A binder for this site has to cover nonpolar side chains that lie among lysines and glutamates, burying the greasy groups without leaving the charged ones stripped of water and unpartnered. The target is a polymerase beta nucleotidyltransferase domain-containing protein from Caldisericota, possibly just one domain of it, and the binder is an antibody Fv. All structures and binding outcomes here are computed, with no experiment behind them.

Target sequence: MYKIVKDKIQRQKEYIEKAKVYIINLSKRIDIIEAFVIGSVSRGDFNDASDIDVVIIAKKLPKHPIERMKLLYENIPPLIEPKAYTEEEFQRLLKKQNPIAEETVKIGIKIYPTF

Starting binder: VH: EVQLQQSGPELVQPGASVKISCKTSGYNINILEMHWVKQSHGKSLEWIGGISPFNGVTSYKQSFKDKATLTVDKSSSTAYMELNSLTSEDSAVYYCATTPGNYWGQGTLVTVSA VL: DILLTQSPAILSVSPGERVSFSCRASQSVSISLHWFQQRINGSPRLLIEYYRSLASGIPSRFSGSGSGTDFTLTINSVESEDIADYYCQQSSGVPYTFGSGTKLEIK

This is the structural model for those sequences.
Amino acid sequence: MYKIVKDKIQRQKEYIEKAKVYIINLSKRIDIIEAFVIGSVSRGDFNDASDIDVVIIAKKLPKHPIERMKLLYENIPPLIEPKAYTEEEFQRLLKKQNPIAEETVKIGIKIYPTF
Amino acid sequence: EVQLQQSGPELVQPGASVKISCKTSGYNINILEMHWVKQSHGKSLEWIGGISPFNGVTSYKQSFKDKATLTVDKSSSTAYMELNSLTSEDSAVYYCATTPGNYWGQGTLVTVSA
Amino acid sequence: DILLTQSPAILSVSPGERVSFSCRASQSVSISLHWFQQRINGSPRLLIEYYRSLASGIPSRFSGSGSGTDFTLTINSVESEDIADYYCQQSSGVPYTFGSGTKLEIK
């Protein structure tokens, strides 16, 4: 039991580090304001098949959804599920109490910027 | 759930050093950043710096780079801040706090007397 | 460093009144502006995170608004337990910074 809990904590760190690597590379192509890990990885109740949900807030993004997806999925590591919003889009989601936006600010693990 | 328990008050002489502890309890604490904040009597809060539990990377406000040293002992889930070369201007309450979750310790009073 | 300017330094209101606290940043902090309450002899307590999101366990009489450089904390009906100092804090850039605070007094 203790070893299983310790192994899961280590795996959570590995998943968060994978998300950080993805964001570092993406930040070379777009101007990221903030990025977060959310979902089961942030809560700690993930399994080996779980996605790594990443929320990105950026200054500018393609307006067309397909072009935005192409940008986010370029050279993407396995399991990463990116969701990107402009600052204005994310503020609108917060005003509407959108579940993804609320989860992001409440339990999101900030992975960009870091010190 | 998550709790931060700081070490007790310190009364020290000028020129001394002090090491304040901040013990954390709760699951998944190892993914939380630890931050330290100074509050002088009658003044606002001032961010001192932070430390990442993943790799021990630290960041300091420039005015504290030569004053404070932040460390973490993962085995005991305890964060530390050492303040060196104390002067009366270092007399304050010092807080530890985590992000995300914004859990705060109860504060540690440091009094530097002549 | 990002300067946060809070005004006024002291608000004095009667129970049940609506009160607003102002925080202005020297540059845009986007959504990364947070509000804290500190009662006498207490630790800071998060009220609002990311400019408008109510923290867990905080009464709905508290609300946040604004964006970029101008932010407002509002208590729509002040209660006696709200006597405290209120601080804004930004996490957009290092070093993180706090405003100078606004003291709320009840007449």

H: and L: mark the binder's heavy and light chains, each numbered sequentially, and unprefixed residues are the target's. Initially, the heavy chain covers Ile16 on a helix and the terminal Phe115, while the light chain spans Glu34 on a strand and the helix running from Glu87 to Lys95.

The first design combines H:S52I and L:S30T. H:Ser52 grazes Phe115, and L:Ser30 hydrogen-bonds to Glu87. The prediction flags a loss of affinity, so the start remains the working design. Isoleucine reaches Phe115, but threonine bonds to Glu34 instead, and the pose shifts, costing heavy-chain contacts with Gln12 and Ile16. That displacement may outweigh the local gains.

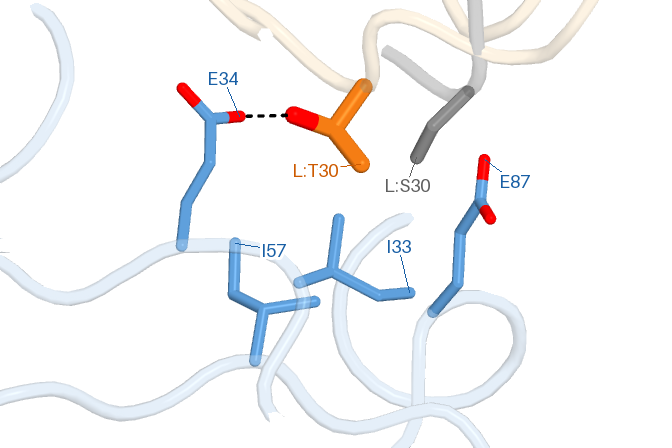
L:S30T near Glu34 and Glu87, with the old side chain gray, the new one orange and target residues blue. In every panel, a dashed line is a polar contact in that particular model; the description keeps to bonds found in a majority of the models.

Next, the binder is changed by L:R52S and L:S53N in CDR-L2, where the arginine lies against Leu94 and Lys95 and the serine bonds to Glu102. What follows for predicted binding is severe impairment. No reliable pose emerges to inspect, though serine is plausibly too short to cover Leu94.

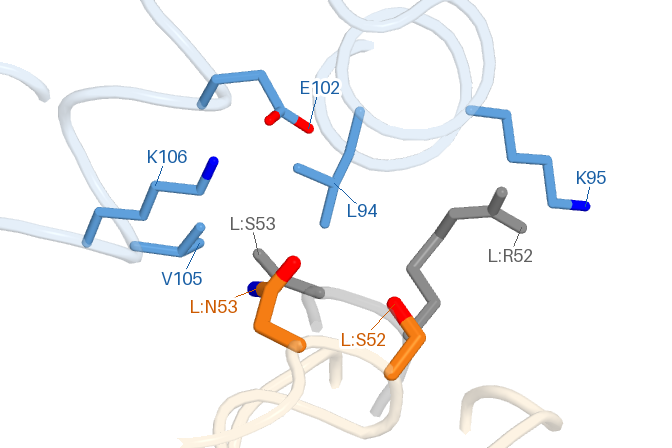
L:R52S and L:S53N with Leu94, Lys95 and Glu102.

Another design pairs L:R52F, at that same Leu94 and Lys95 contact, with H:L32Q, where leucine has no steady partner. In the model, these render the binder stickier, and the pair becomes the working design. Phenylalanine keeps both contacts, glutamine finds no steady partner, and H:Phe54 gains Glu17 and Lys20. A neutral ring probably suits leucine and the hydrocarbon stem of lysine better than a positive side chain does, although neither replacement is tested alone.

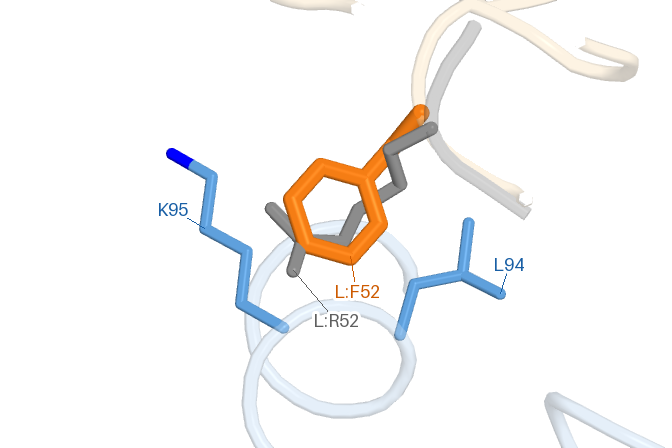
L:R52F beside Leu94 and Lys95.

Now come H:I31V, L:F52Y and L:S91A. H:Ile31 touches Gln12, Lys13 and Ile16, L:Phe52 covers Leu94 and Lys95, and the backbone of L:Ser91 bonds to Lys110. This variant's predicted grip is far looser than before. Valine loses Ile16, tyrosine keeps the ring's contacts, and alanine only brushes Lys110. The two lost contacts may contribute, despite a new salt bridge from L:Glu49 to Lys106.

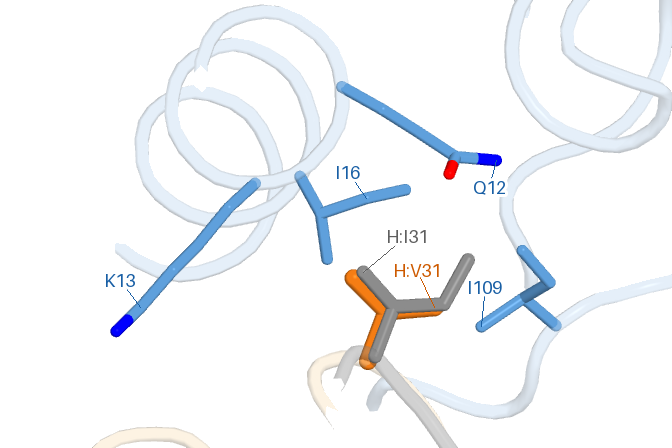
H:I31V with Gln12, Lys13 and Ile16.

The following design takes H:I31V, facing those same helix residues, with L:S32R, whose CDR-L1 serine bonds to Glu34. In comparison to the working design, it shows a large predicted gain in affinity, and both replacements are kept. Valine now touches Lys13 and Ile16. Arginine forms salt bridges with both Glu34 and Glu87, while L:Tyr50 bonds to Glu34 and L:Ser53 to Glu102. Since valine appears in both a loss and a gain, the arginine is the likelier cause.

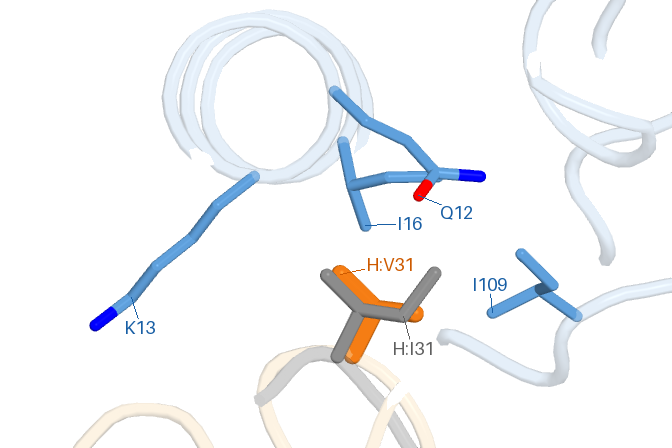
H:I31V with Lys13, Ile16 and Ile109.

L:R32Y and L:Y50T replace that bridging arginine and the tyrosine that bonds to Glu34 and touches Val105. Set against the working design, the variant is predicted to be a much weaker binder. Its placement is too uncertain to assign contacts, but removing two partners of Glu34 together is a reasonable explanation.

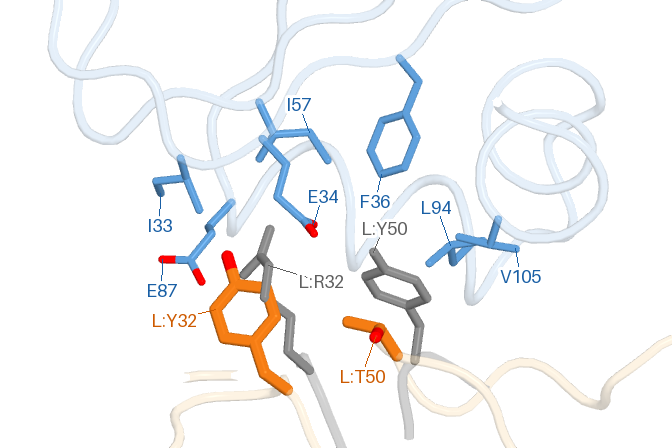
L:R32Y and L:Y50T with Glu34, Glu87 and Val105.

With H:I51A and L:S30P, the residues replaced are an isoleucine at the fringe of Phe115 and the serine bonded to Glu87. The flag here is a large predicted affinity loss. Alanine stays marginal, while proline cannot donate a hydrogen bond. L:Ile31 leaves Phe90 and Gln91, and L:Arg32 loses its Glu87 bridge, suggesting that proline rearranges the loop.

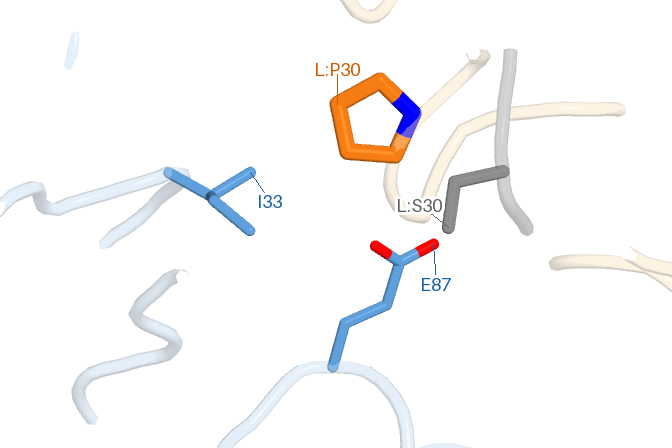
L:S30P near Ile33 and Glu87.

The binder next receives H:S52T, at the edge of Phe115, and L:R32K, between the two glutamates. Predicted binding is heavily impaired. Threonine gains contact with Phe115, but lysine bridges only Glu34, and the hydrogen bonds from L:Tyr50 and L:Ser53 disappear. Lysine's single ammonium group seems less able to span two carboxylates than arginine's broad guanidinium.

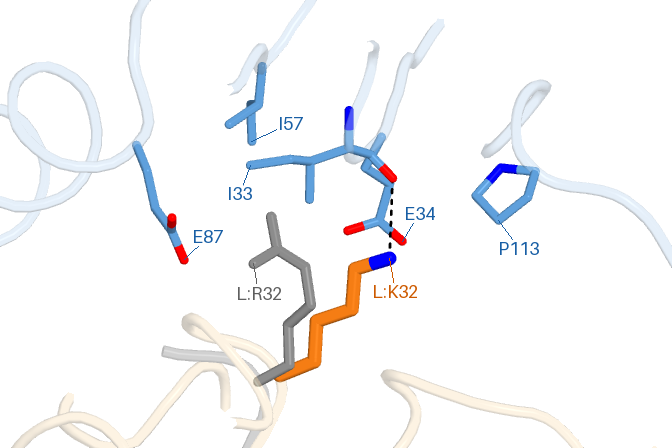
L:R32K with Glu34 and Glu87.

H:F54L and L:S30K alter the CDR-H2 ring lying across Lys13, Ile16, Glu17 and Lys20, and the serine bonded to Glu87. They make the modelled binder far less sticky. Leucine keeps only Ile16 of those four, adding Ile111, and lysine touches Glu87 without a salt bridge. Reduced helix coverage and the lost hydrogen bond could both matter.

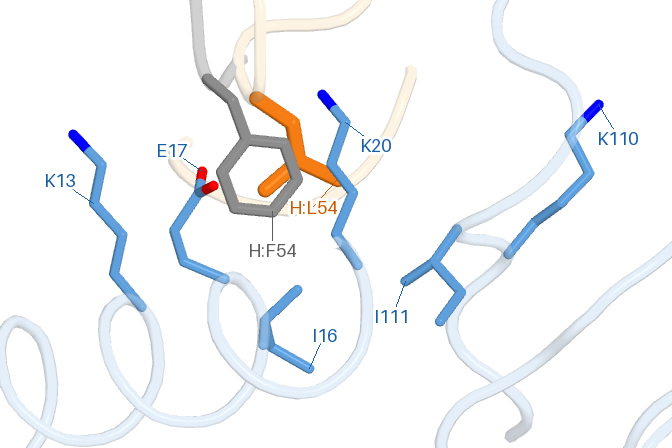
H:F54L with Lys13, Ile16, Glu17, Lys20 and Ile111.

Consider H:V57G, H:P100Q and L:I31Y. The valine touches Phe115, the CDR-H3 proline has no steady contact, and the isoleucine rests against Phe90 and Gln91. The computed grip is about as tight as before, and the working design stands. Glutamine bonds to the backbone of Val105, Lys106 and Gly108, and tyrosine adds Glu87 and Leu94. However, glycine nearly abandons Phe115 and L:Tyr50 loses its Glu34 bond, so gains and losses may cancel.

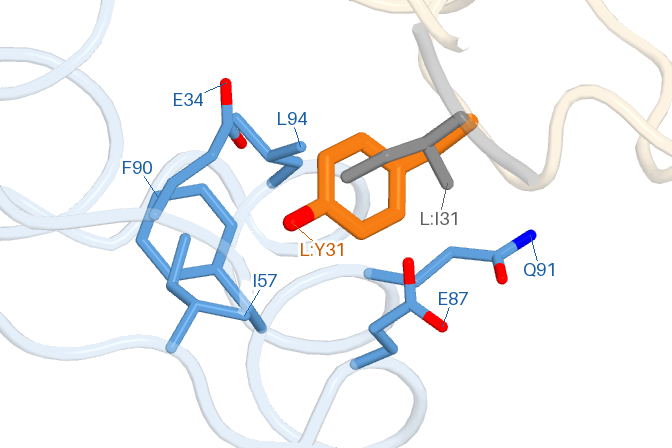
L:I31Y with Glu87, Phe90, Gln91 and Leu94.

H:H35V and H:S59L change two residues that contact Phe115, and they come with H:T99D, whose threonine skims Lys110. Compared with the working design, this binder shows a large loss of predicted affinity. Aspartate bridges to Lys110 and leucine keeps Phe115, but valine scarcely reaches it, and light-chain contacts with Phe90 and Glu102 vanish. Losing the histidine ring may cost more than the salt bridge repays.

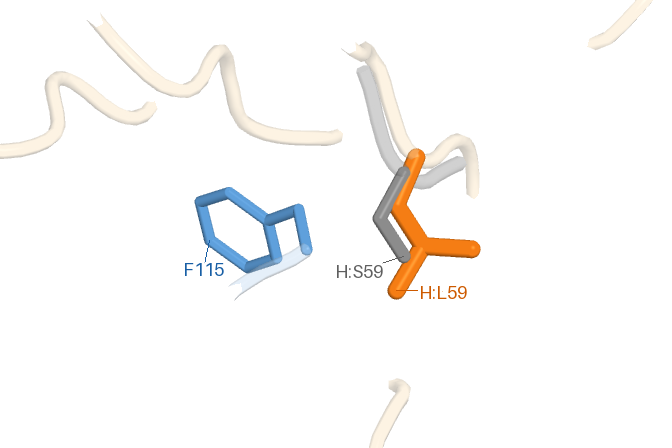
H:S59L beside Phe115.

H:Q32V replaces a glutamine that now touches Ile109, together with L:R32K at the arginine joining Glu34 and Glu87. Against the working design, this is a much weaker binder by prediction. Valine loses Ile109, and lysine again misses Glu87. The repetition with a different accompanying replacement strengthens the case that charge alone is insufficient here.

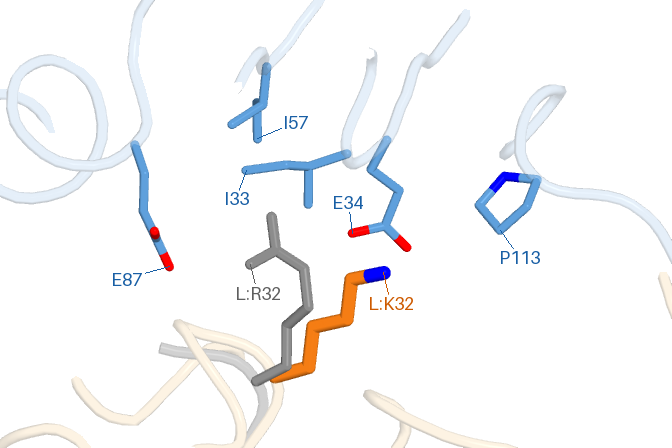
L:R32K among Ile33, Glu34 and Glu87.

H:F54W and L:R32Y enlarge the ring over the Ile16 helix and replace the doubly bridging arginine. The calculation flags a steep drop in affinity. It yields no dependable pose, as with the earlier L:Tyr32 design. The missing positive charge is the common suspect, which leaves tryptophan's own effect unknown.

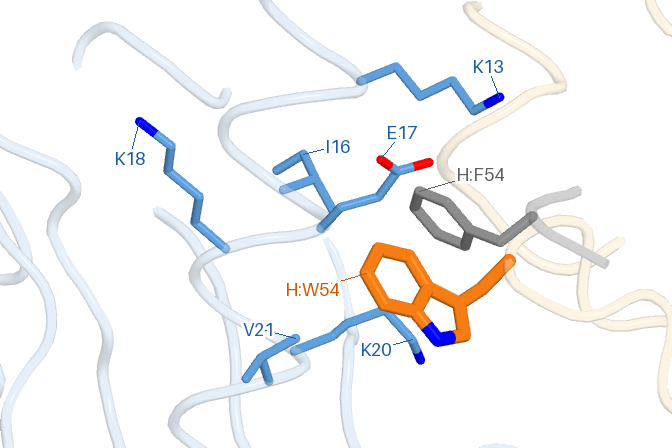
H:F54W with Lys13, Ile16, Glu17 and Lys20.

The light chain is then changed by L:I31R, where isoleucine meets Phe90 and Gln91, and L:Y51F, where tyrosine bonds to Gln91. Strong impairment of binding is predicted. Arginine bridges to Glu87 and bonds to Gln91 but gives up Phe90. Phenylalanine loses the tyrosine's hydrogen bond, and L:Ser53 releases Glu102. The added polar contacts apparently fail to compensate.

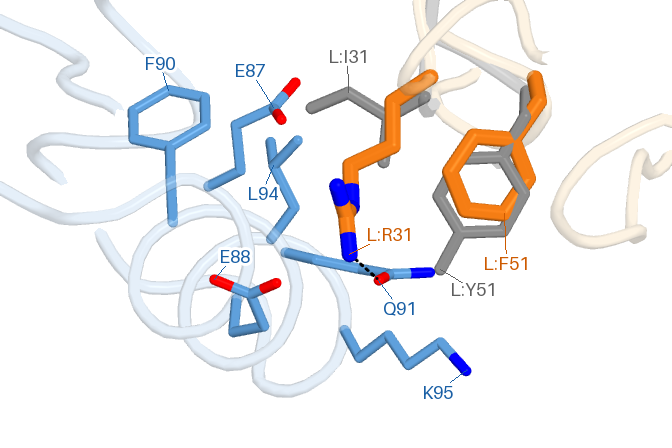
L:I31R and L:Y51F with Glu87, Phe90 and Gln91.

H:N30E, H:N102K and L:S53V replace an asparagine just reaching Ile9 and Lys13, another just reaching Lys106, and the serine bonded to Glu102. They render the binder stickier in the model and are kept. Glutamate forms a salt bridge with Lys13, and L:Tyr51 gains a bond to Lys95, while the new lysine and valine make only glancing contact. The bridge is a plausible contributor, especially as H:Lys74 puts a like charge near Lys13. The Glu102 bond appears dispensable.

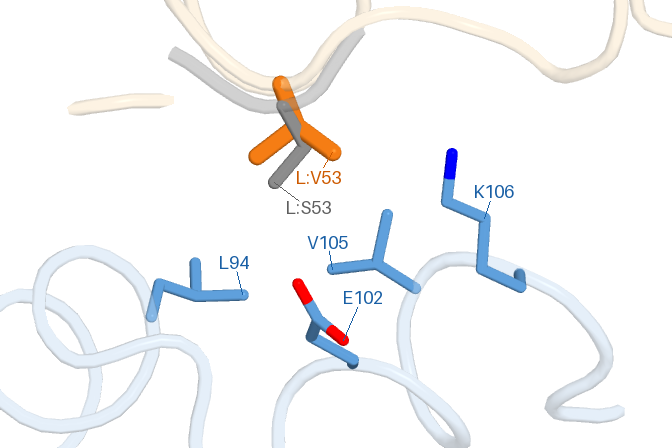
L:S53V with Leu94, Glu102, Val105 and Lys106.

This design is the best overall, predicted with a confident interface to bind far better than the start. It carries H:N30E, H:I31V, H:L32Q, H:N102K, L:S32R, L:R52F and L:S53V.

Final binder: VH: EVQLQQSGPELVQPGASVKISCKTSGYNIEVQEMHWVKQSHGKSLEWIGGISPFNGVTSYKQSFKDKATLTVDKSSSTAYMELNSLTSEDSAVYYCATTPGKYWGQGTLVTVSA VL: DILLTQSPAILSVSPGERVSFSCRASQSVSIRLHWFQQRINGSPRLLIEYYFVLASGIPSRFSGSGSGTDFTLTINSVESEDIADYYCQQSSGVPYTFGSGTKLEIK

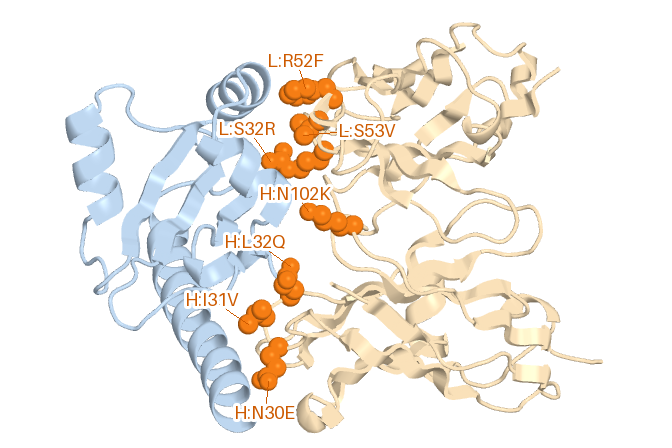
The final complex, with the target pale blue, the binder pale orange and side chains that differ from the start as orange spheres.

Because replacements always come in groups, the lessons for single positions are inferences. The predictions most clearly favor L:Arg32 spanning Glu34 and Glu87, supported by hydroxyls at L:Ser30, L:Tyr50 and L:Tyr51. They also favor phenylalanine at L:52 over Leu94 and Lys95 and at H:54 along the Ile16 helix, an acid at H:30 facing Lys13, and nonpolar bulk at L:31. H:His35 and its neighbors should stay around Phe115, and Lys110 should keep polar partners. The predictions disfavor lysine or tyrosine at L:32, proline at L:30, smaller side chains at the aromatic positions, and new salt bridges gained at the expense of existing packing.